# Mutating a minibinder against a UPF0758 protein

The target is a UPF0758 domain-containing protein from *Staphylococcus chromogenes*, possibly a single domain of it.

Target sequence: MPRIKDLSPDEMPKERLLQNGAKSLSNTELIAILINTGSKGYSSIDIASRLLSYSQGLQSLKDLSLQELLSFDGIGQSKSTTLLAAFEIAHRINARTTSTQLVPIKNLIKLLKCFIMS

Starting binder: SKKKKREGLERLMYFIVWLAVRGDLEEAAVWAGIFIADANDPDADEFDEDFFRARKRNYARQHGIDPAELSDDALQRLAEELA

Predicted structure:
């Protein structure tokens, strides 16, 4: 039975998503996937860990401004806007409604199509 | 090419929608994030469709879903009906 220490932490996030799905990923692994690649001597995992340490968790990370994100080594305009957009879409997917409407699905489709068109 | 990338992202969008309808909101949110990361990368001409399709196959197996229900055509029809 393979143990977790037989796999490098640096190879884990995409393989875990592939094999076991999103629920199996730590917050650090989730953010590392969105960051995709490391930069300036930091791995994507290093950058994700530093962000989560700074914000003291995922809930506070979603509230960082663009300027705060840009202050981190290895996070430029593309990575910061990607993180902010991903947080907003996750919020809209999980938005609680007090009604029986299914409006969030139509809005999700419209929103994702905007990224395809640009 | 940009056309090939857009087509791949469109197929991923259909899967994200299906996940959301099914109520697997965590998986849907993660794949939406991957979607955005790929769409926002101006230097990428390709979406890693092999990675996406491997997850789709594993997802179907793990949840006892007939793979035909996750075909590109089936997912596209669902998204178009909901749009």
């Amino acid at each position: 039975m393979p143990r977790i220490k037989d796999l490098s932490p640096d190879e884990m996030p995409k393989e875990r998503l592939l094999q076991n799905g999103a629920k199996s990923l730590s917050n650090t692994e989730l953010i590392a996937i969105l960051i995709n690649t490391g930069s300036k001597g930091y791995s994507s995992i290093d950058i994700a860990s530093r962000l989560l340490s700074y914000s003291q968790g995922l809930q506070s990370l979603k509230d960082l401004s663009l300027q705060e994100l840009l202050s981190f080594d290895g996070i430029g305009q593309s990575k910061s806007t990607t993180l902010l957009a991903a947080f907003e879409i996750a919020h809209r997917i999980n938005a609680r409604t007090t009604s029986t409407q299914l409006v969030p699905i139509k809005n999700l489709i419209k929103l994702l199509k905007c990224f395809i068109m640009s | 090419s940009k056309k090939k990338k857009r087509e791949g992202l469109e197929r991923l969008m259909y899967f994200i929608v299906w996940l959301a309808v099914r109520g697997d909101l965590e998986e849907a949110a993660v794949w939406a994030g991957i979607f955005i990361a790929d769409a926002n990368d101006p230097d990428a001409d390709e979406f890693d469709e092999d990675f996406f399709r491997a997850r789709k196959r594993n997802y179907a197996r793990q949840h006892g879903i007939d793979p035909a229900e996750l075909s590109d055509d089936a997912l596209q029809r669902l998204a178009e009906e909901l749009a």

All structures and outcomes here are computed, not measured: each effect comes from comparing predicted interfaces.

## Design 1: V21T and I36Y

We compare each design with the template, the best binder so far. Here Val21 in binder helix 1 rests on the target's Ile105, while Ile36 in helix 2 sits among the target's Thr82, Ala85, Ala86, Ile89 and Phe115. There is reason to expect that V21T and I36Y make binding much weaker, and no reliable complex emerges. Both put hydroxyls against largely nonpolar surfaces, and tyrosine adds bulk; either could be responsible.

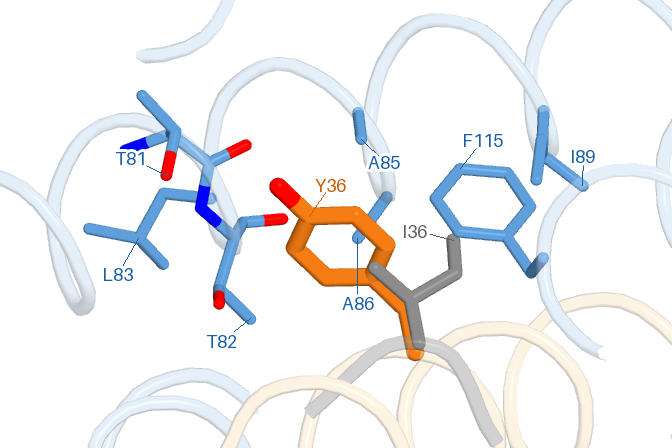
I36Y laid onto the template's pose near the target's Thr82, Ile89 and Phe115, with the old side chain gray, the new one orange and target residues blue. Here and below, any dashes link polar atoms that lie close in one sampled model; the discussion ignores those that don't recur across predictions.

## Design 2: A54T

Ala54, in binder helix 3, contacts the target's Leu18. With A54T, the binder is predicted to hold the target about as tightly as the template does. Threonine keeps the same contact, suggesting room for a small branched side chain but no reward for it. The template keeps alanine.

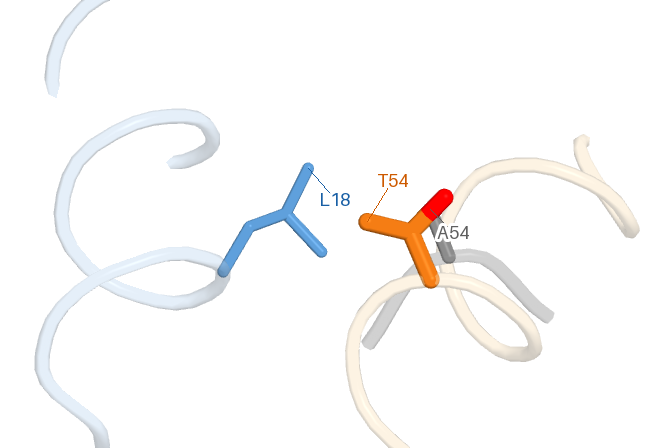
A54T beside the target's Leu18.

## Design 3: A79F and A83M

Ala79 in binder helix 4 grazes the target's Ile109, and the terminal Ala83 grazes both Lys106 and Ile109 of the target. Set against the template, A79F with A83M is predicted to fall far short. Its placement is uncertain, so we cannot inspect the new contacts. A light contact need not mean there is a cavity for a larger side chain to fill.

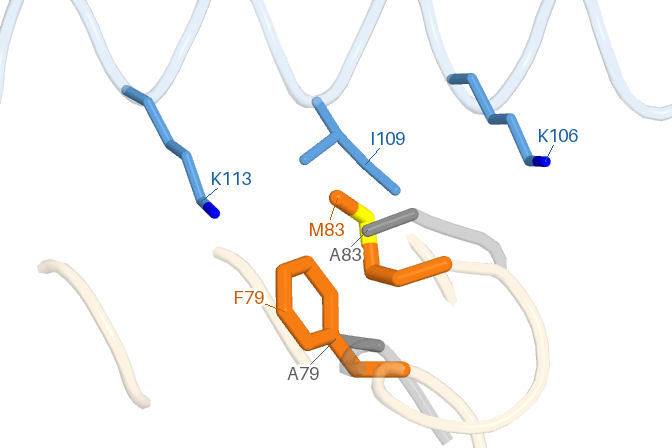
A79F and A83M near the target's Lys106, Ile109 and Lys113.

## Design 4: A32W and I36Y

Both positions lie in binder helix 2. Ala32 only brushes the target's Ile89 and Ile93, while Ile36 occupies the target patch around Ala85 and Phe115. These mutations weaken predicted binding greatly, leaving no dependable pose. Large rings one turn apart may hold the helix off the target. I36Y has now appeared in two unfavorable pairs, but never alone.

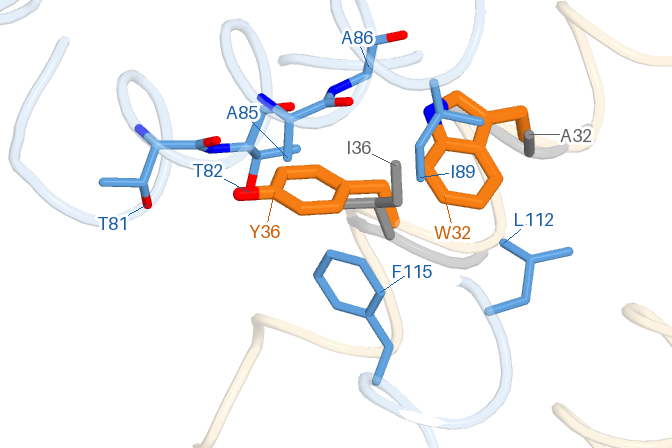
A32W and I36Y laid onto the template's pose, near the target's Ile89, Leu112 and Phe115.

## Design 5: L9F and N40K

Leu9 in binder helix 1 lies just within reach of the target's Ile116, and Asn40 in helix 2 hydrogen-bonds to the target's Thr82. According to the model, L9F with N40K likely diminishes binding sharply. The binder finds no convincing placement. Long, charged lysine may be unable to reproduce the amide's hydrogen bond, though the new phenyl ring could also interfere.

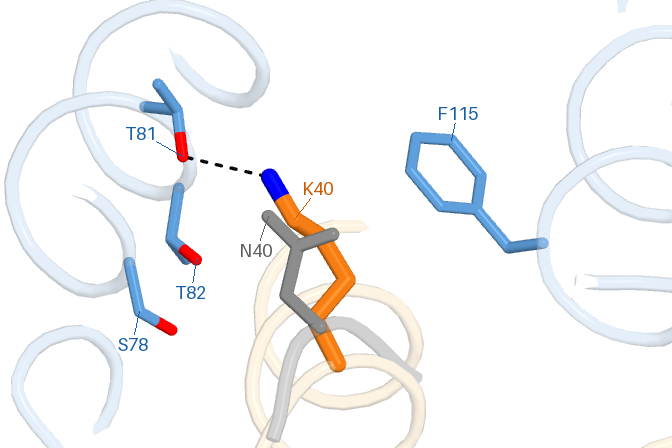
N40K near the target's Ser78, Thr81 and Thr82.

## Design 6: W31Y and A32D

In binder helix 2, Trp31 lies against the target's Leu17, and Ala32 skims the target's Ile89 and Ile93. With W31Y and A32D installed, we expect a far inferior binder, and the complex cannot be modelled with confidence. Burying aspartate among hydrophobic residues is usually costly, and tyrosine may not replace tryptophan's broad ring. The effects cannot be separated here.

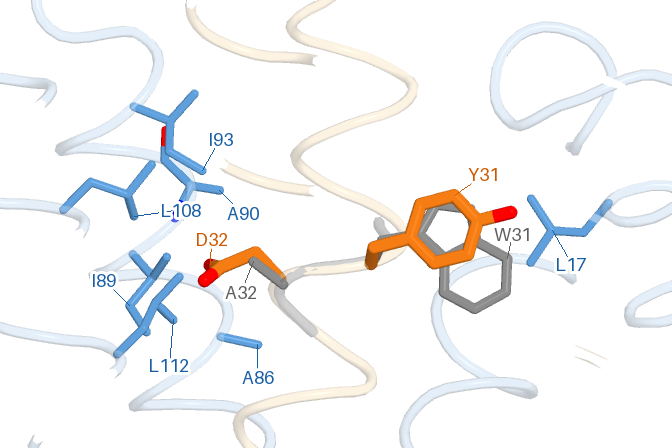
W31Y and A32D laid onto the template's pose, near the target's Leu17, Ile89 and Ile93.

## Design 7: R6E and E27Q

Arg6 in binder helix 1 leans on the target's Ile116. Glu27 in helix 2 hydrogen-bonds to the backbone of the target's Ala22. We have reason to expect much weaker binding from R6E and E27Q, which yield no trustworthy pose. Glutamate offers less chain for packing than arginine, and neutral glutamine may accept a backbone hydrogen bond less well than glutamate. Either loss might matter.

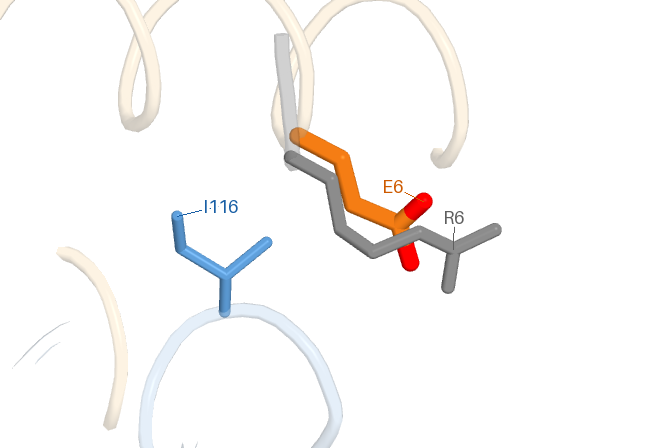
R6E beside the target's Ile116.

## Design 8: V30N and F51Y

Val30 in binder helix 2 nestles among the target's Leu17, Ala22 and Leu30. Phe51 in helix 3 covers the target's Lys14, Leu17 and Leu18. As for V30N with F51Y, the prediction is much looser binding, without a well-defined complex. Both add polar groups around the target's Leu17, where they may shed water without finding hydrogen-bond partners.

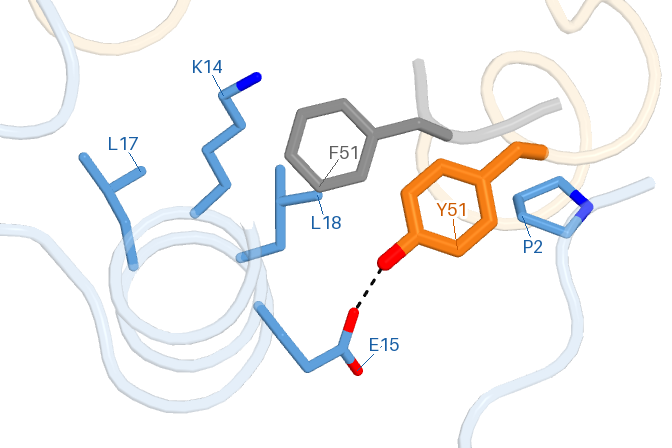
F51Y near the target's Lys14, Leu17 and Leu18.

## Design 9: F35L

Phe35, in binder helix 2, contacts Leu112, Phe115 and Ile116 on the target's last helix. In the computed comparison, F35L outperforms the template.

Of those partners, Leu35 keeps only Ile116, and the binder's Ile36 loses the target's Ala86. However, the binder's Arg6 gains the target's Met117, its Leu9 settles on Ile116, and its Asn40 hydrogen-bonds to Thr81. The smaller side chain probably lets its surroundings seat better. This becomes the template.

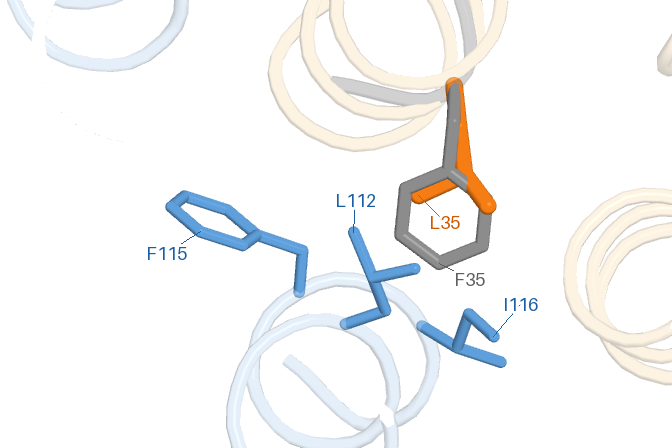
F35L near the target's Leu112, Phe115 and Ile116.

## Design 10: D41T

Asp41, in the loop after binder helix 2, lightly touches the target's Asn36 and Ser78. D41T weakens the predicted binding. Threonine retains only a faint contact with Asn36. The binder also loses Asn40's hydrogen bond to the target's Thr81 and Glu27's packing on the target's Ala22. Aspartate may help position the helix through this loop, so it stays.

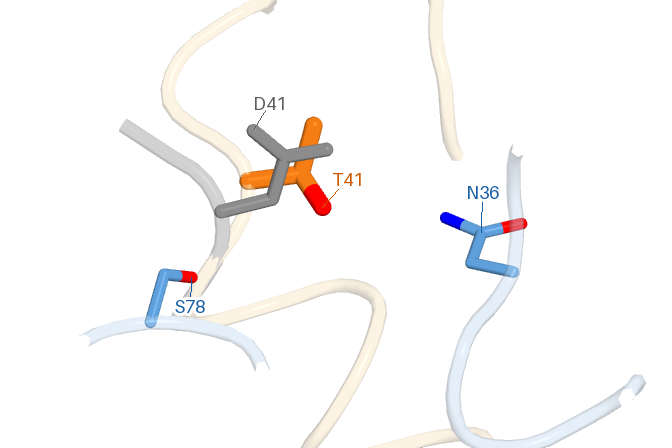
D41T near the target's Asn36 and Ser78.

## Design 11: A32L

The binder's Ala32 now has glancing contacts with the target's Ile89, Ile93 and Leu112. The model indicates that A32L likely reduces binding severely, and it gives no reliable pose. This single mutation isolates the position. Leucine suits the hydrophobic surroundings chemically, so size is the probable obstacle, which also fits the designs carrying tryptophan or aspartate here.

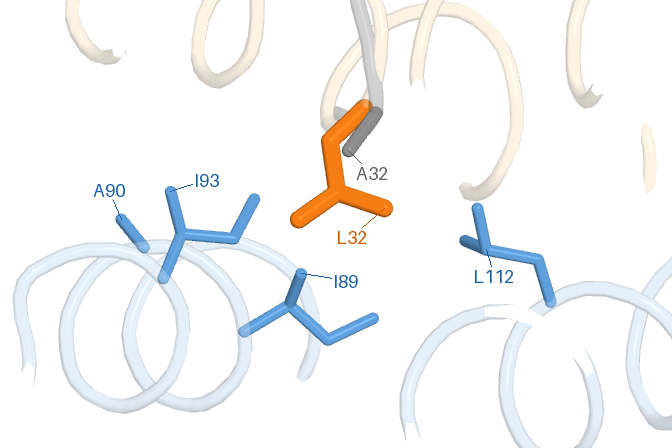
A32L laid onto the template's pose, among the target's Ile89, Ile93 and Leu112.

## Design 12: A20L and W31V

Ala20 in binder helix 1 just reaches the target's Ile105 and Leu108, while Trp31 in helix 2 covers the target's Leu17. Carrying A20L and W31V, the binder is expected to prove far inferior, with no credible placement. Valine removes most of tryptophan's packing surface and may also unsettle the binder's fold. This pair alone cannot tell us what Leu20 contributes.

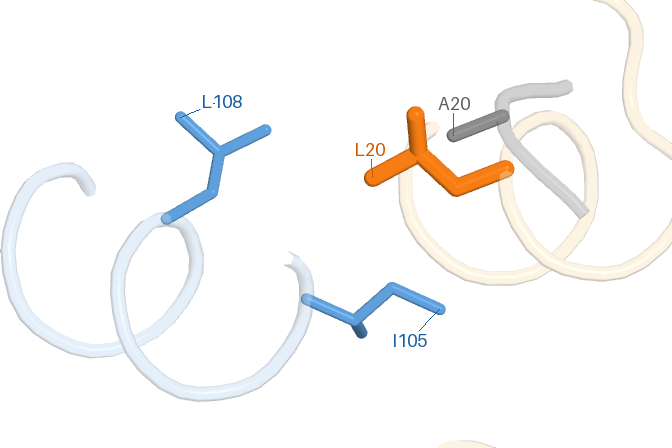
A20L near the target's Ile105 and Leu108.

## Design 13: A83I

The binder's terminal Ala83 sits at the fringe of the target's Lys106 and Ile109. There are grounds to expect that A83I makes binding weaker. Yet Ile83 packs against Ile109 and forms a hydrogen bond to Lys106 through its backbone, while the binder's Leu82 reaches the target's Leu102. These added contacts do not explain the decline, and alanine stays.

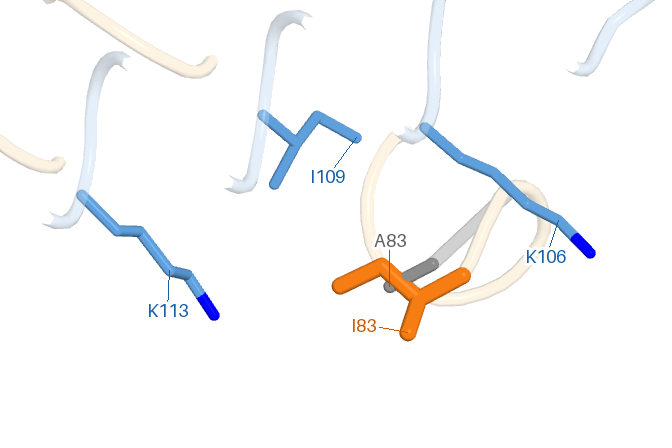
A83I near the target's Lys106, Ile109 and Lys113.

## Design 14: M13L and A20L

In binder helix 1, Met13 contacts the target's Ile109, Leu112, Lys113 and Ile116, while Ala20 brushes the target's Ile105 and Leu108. With M13L and A20L, the binder is predicted to grip more tightly than the template.

Leu13 keeps methionine's partners, and Leu20 bridges the target's Ile93 and Ile105. The binder's Val21 loses Ile105, but its Ala32 and Ile36 now pack against the target's Leu112. Better hydrophobic filling is a plausible cause, though neither mutation can claim sole credit. In hindsight, W31V looks the likelier problem in design 12. Both leucines enter the template.

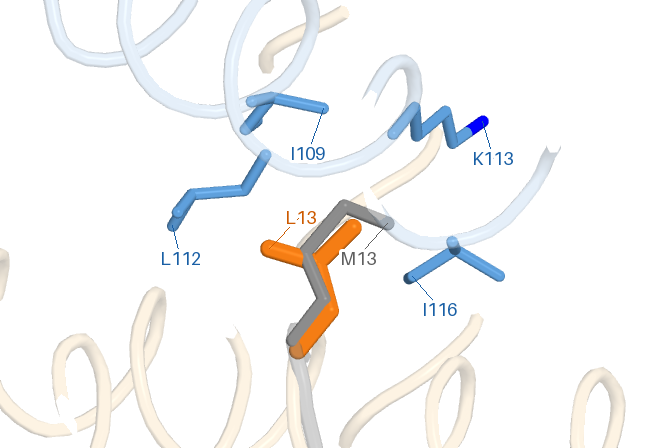
M13L among the target's Ile109, Leu112, Lys113 and Ile116.

## Design 15: I16V and L82N

Ile16 in binder helix 1 rests on the target's Leu112. Leu82 in helix 4 skims the target's Ile105, Lys106 and Ile109. Compared with the template, I16V with L82N is predicted to perform better. Val16 now only grazes Leu112, and Asn82 keeps the same light contacts as leucine, so the contacts offer no clear explanation. Both mutations carry forward.

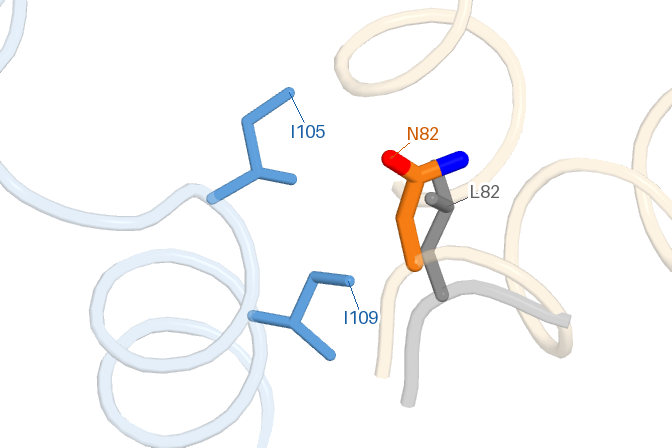
L82N near the target's Ile105 and Ile109.

## Design 16: V17L and I34L

Val17 in binder helix 1 fits against the target's Ile105 and Ile109, and Ile34 in helix 2 meets the target's Ile33. Together, V17L and I34L greatly weaken modelled binding, and the pose becomes uncertain. Both preserve hydrophobicity but move the side-chain branch away from the backbone, suggesting that shape matters at one or both sites.

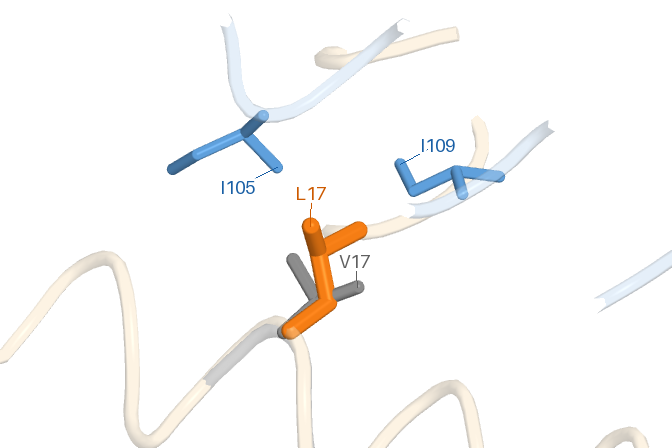
V17L laid onto the template's pose, beside the target's Ile105 and Ile109.

## Design 17: E27D and A83D

The binder's Glu27 packs against the target's Ala22 and hydrogen-bonds to its backbone. The binder's Ala83 grazes the target's Lys106 and Ile109. Going by the model, E27D with A83D likely diminishes binding greatly.

Asp83 contacts Ile109 and forms a salt bridge with the target's Lys113, and the binder's Leu20 gains the target's Leu108. However, Asp27 loses its hydrogen bond, as does the binder's Arg55 with the backbone of the target's Leu18. Aspartate may be too short at position 27, although Asp83 could share the blame.

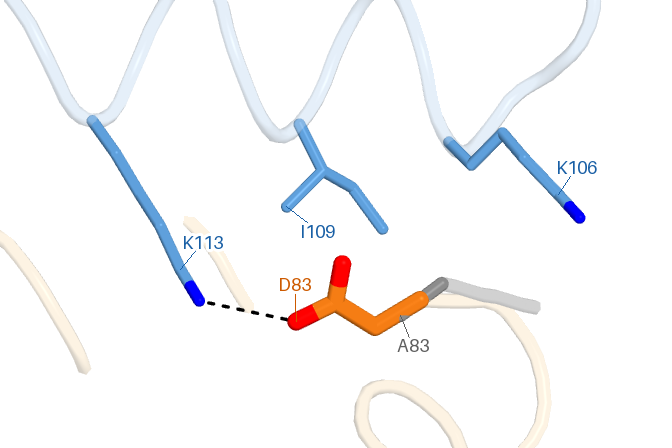
A83D near the target's Lys106, Ile109 and Lys113.

## Design 18: A37M and P42V

Ala37 in binder helix 2 touches the target's Leu34, and Pro42 in the following loop rests on the target's Ser78. With A37M and P42V in place, we expect a much poorer binder, and no reliable complex is obtained. Methionine may crowd the helix contact, while losing proline may loosen the loop. The template stands.

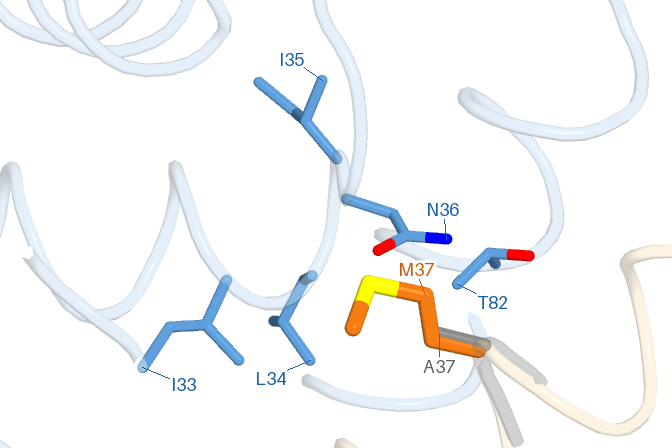
A37M laid onto the template's pose, near the target's Ile33, Leu34 and Thr82.

## What the target wants

Design 15 is the best overall, carrying M13L, I16V, A20L, F35L and L82N. Its interface is modelled confidently, and its predicted binding is far better than the starting binder's.

Final binder: SKKKKREGLERLLYFVVWLLVRGDLEEAAVWAGILIADANDPDADEFDEDFFRARKRNYARQHGIDPAELSDDALQRLAEENA

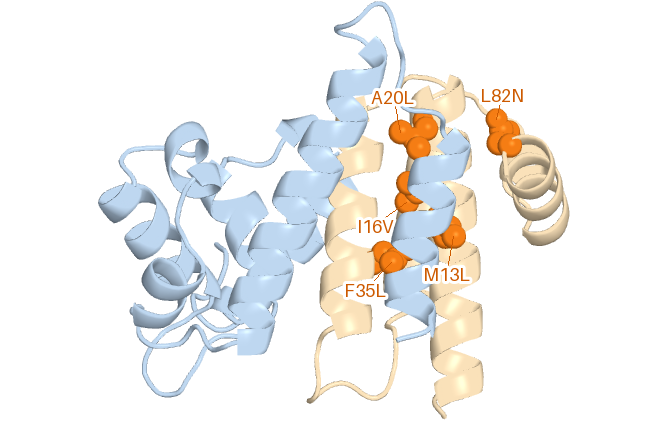
The final complex, with the target pale blue, the binder pale orange and the mutated side chains as orange spheres.

The predictions favor closely fitted hydrophobic side chains. Binder Leu13, Val17, Leu20 and Leu35 cover the target's last helix from Ile105 to Ile116, and leucine is preferred to phenylalanine at position 35. Binder Ile36 spans the target's Ala85, Ile89 and Phe115, while binder Val30, Trp31 and Phe51 surround the target's Leu17. Binder position 32 should stay as small as alanine.

Around this core, the favored design keeps polar side chains with the reach to form hydrogen bonds. Binder Glu27 meets the backbone of the target's Ala22, and binder Arg55, Asn58 and Gln62 meet the backbone of its Leu18 and Gln19. Binder Asn40 engages the target's Ser78, Thr81 and Thr82, and binder Asp41 the target's Asn36.

The predictions argue against enlarging binder positions 32 and 83 or putting threonine at 41. Less certainly, because those mutations came in pairs, they discourage replacing the binder's Trp31, shortening its Glu27, and adding polar groups or large rings to its hydrophobic face.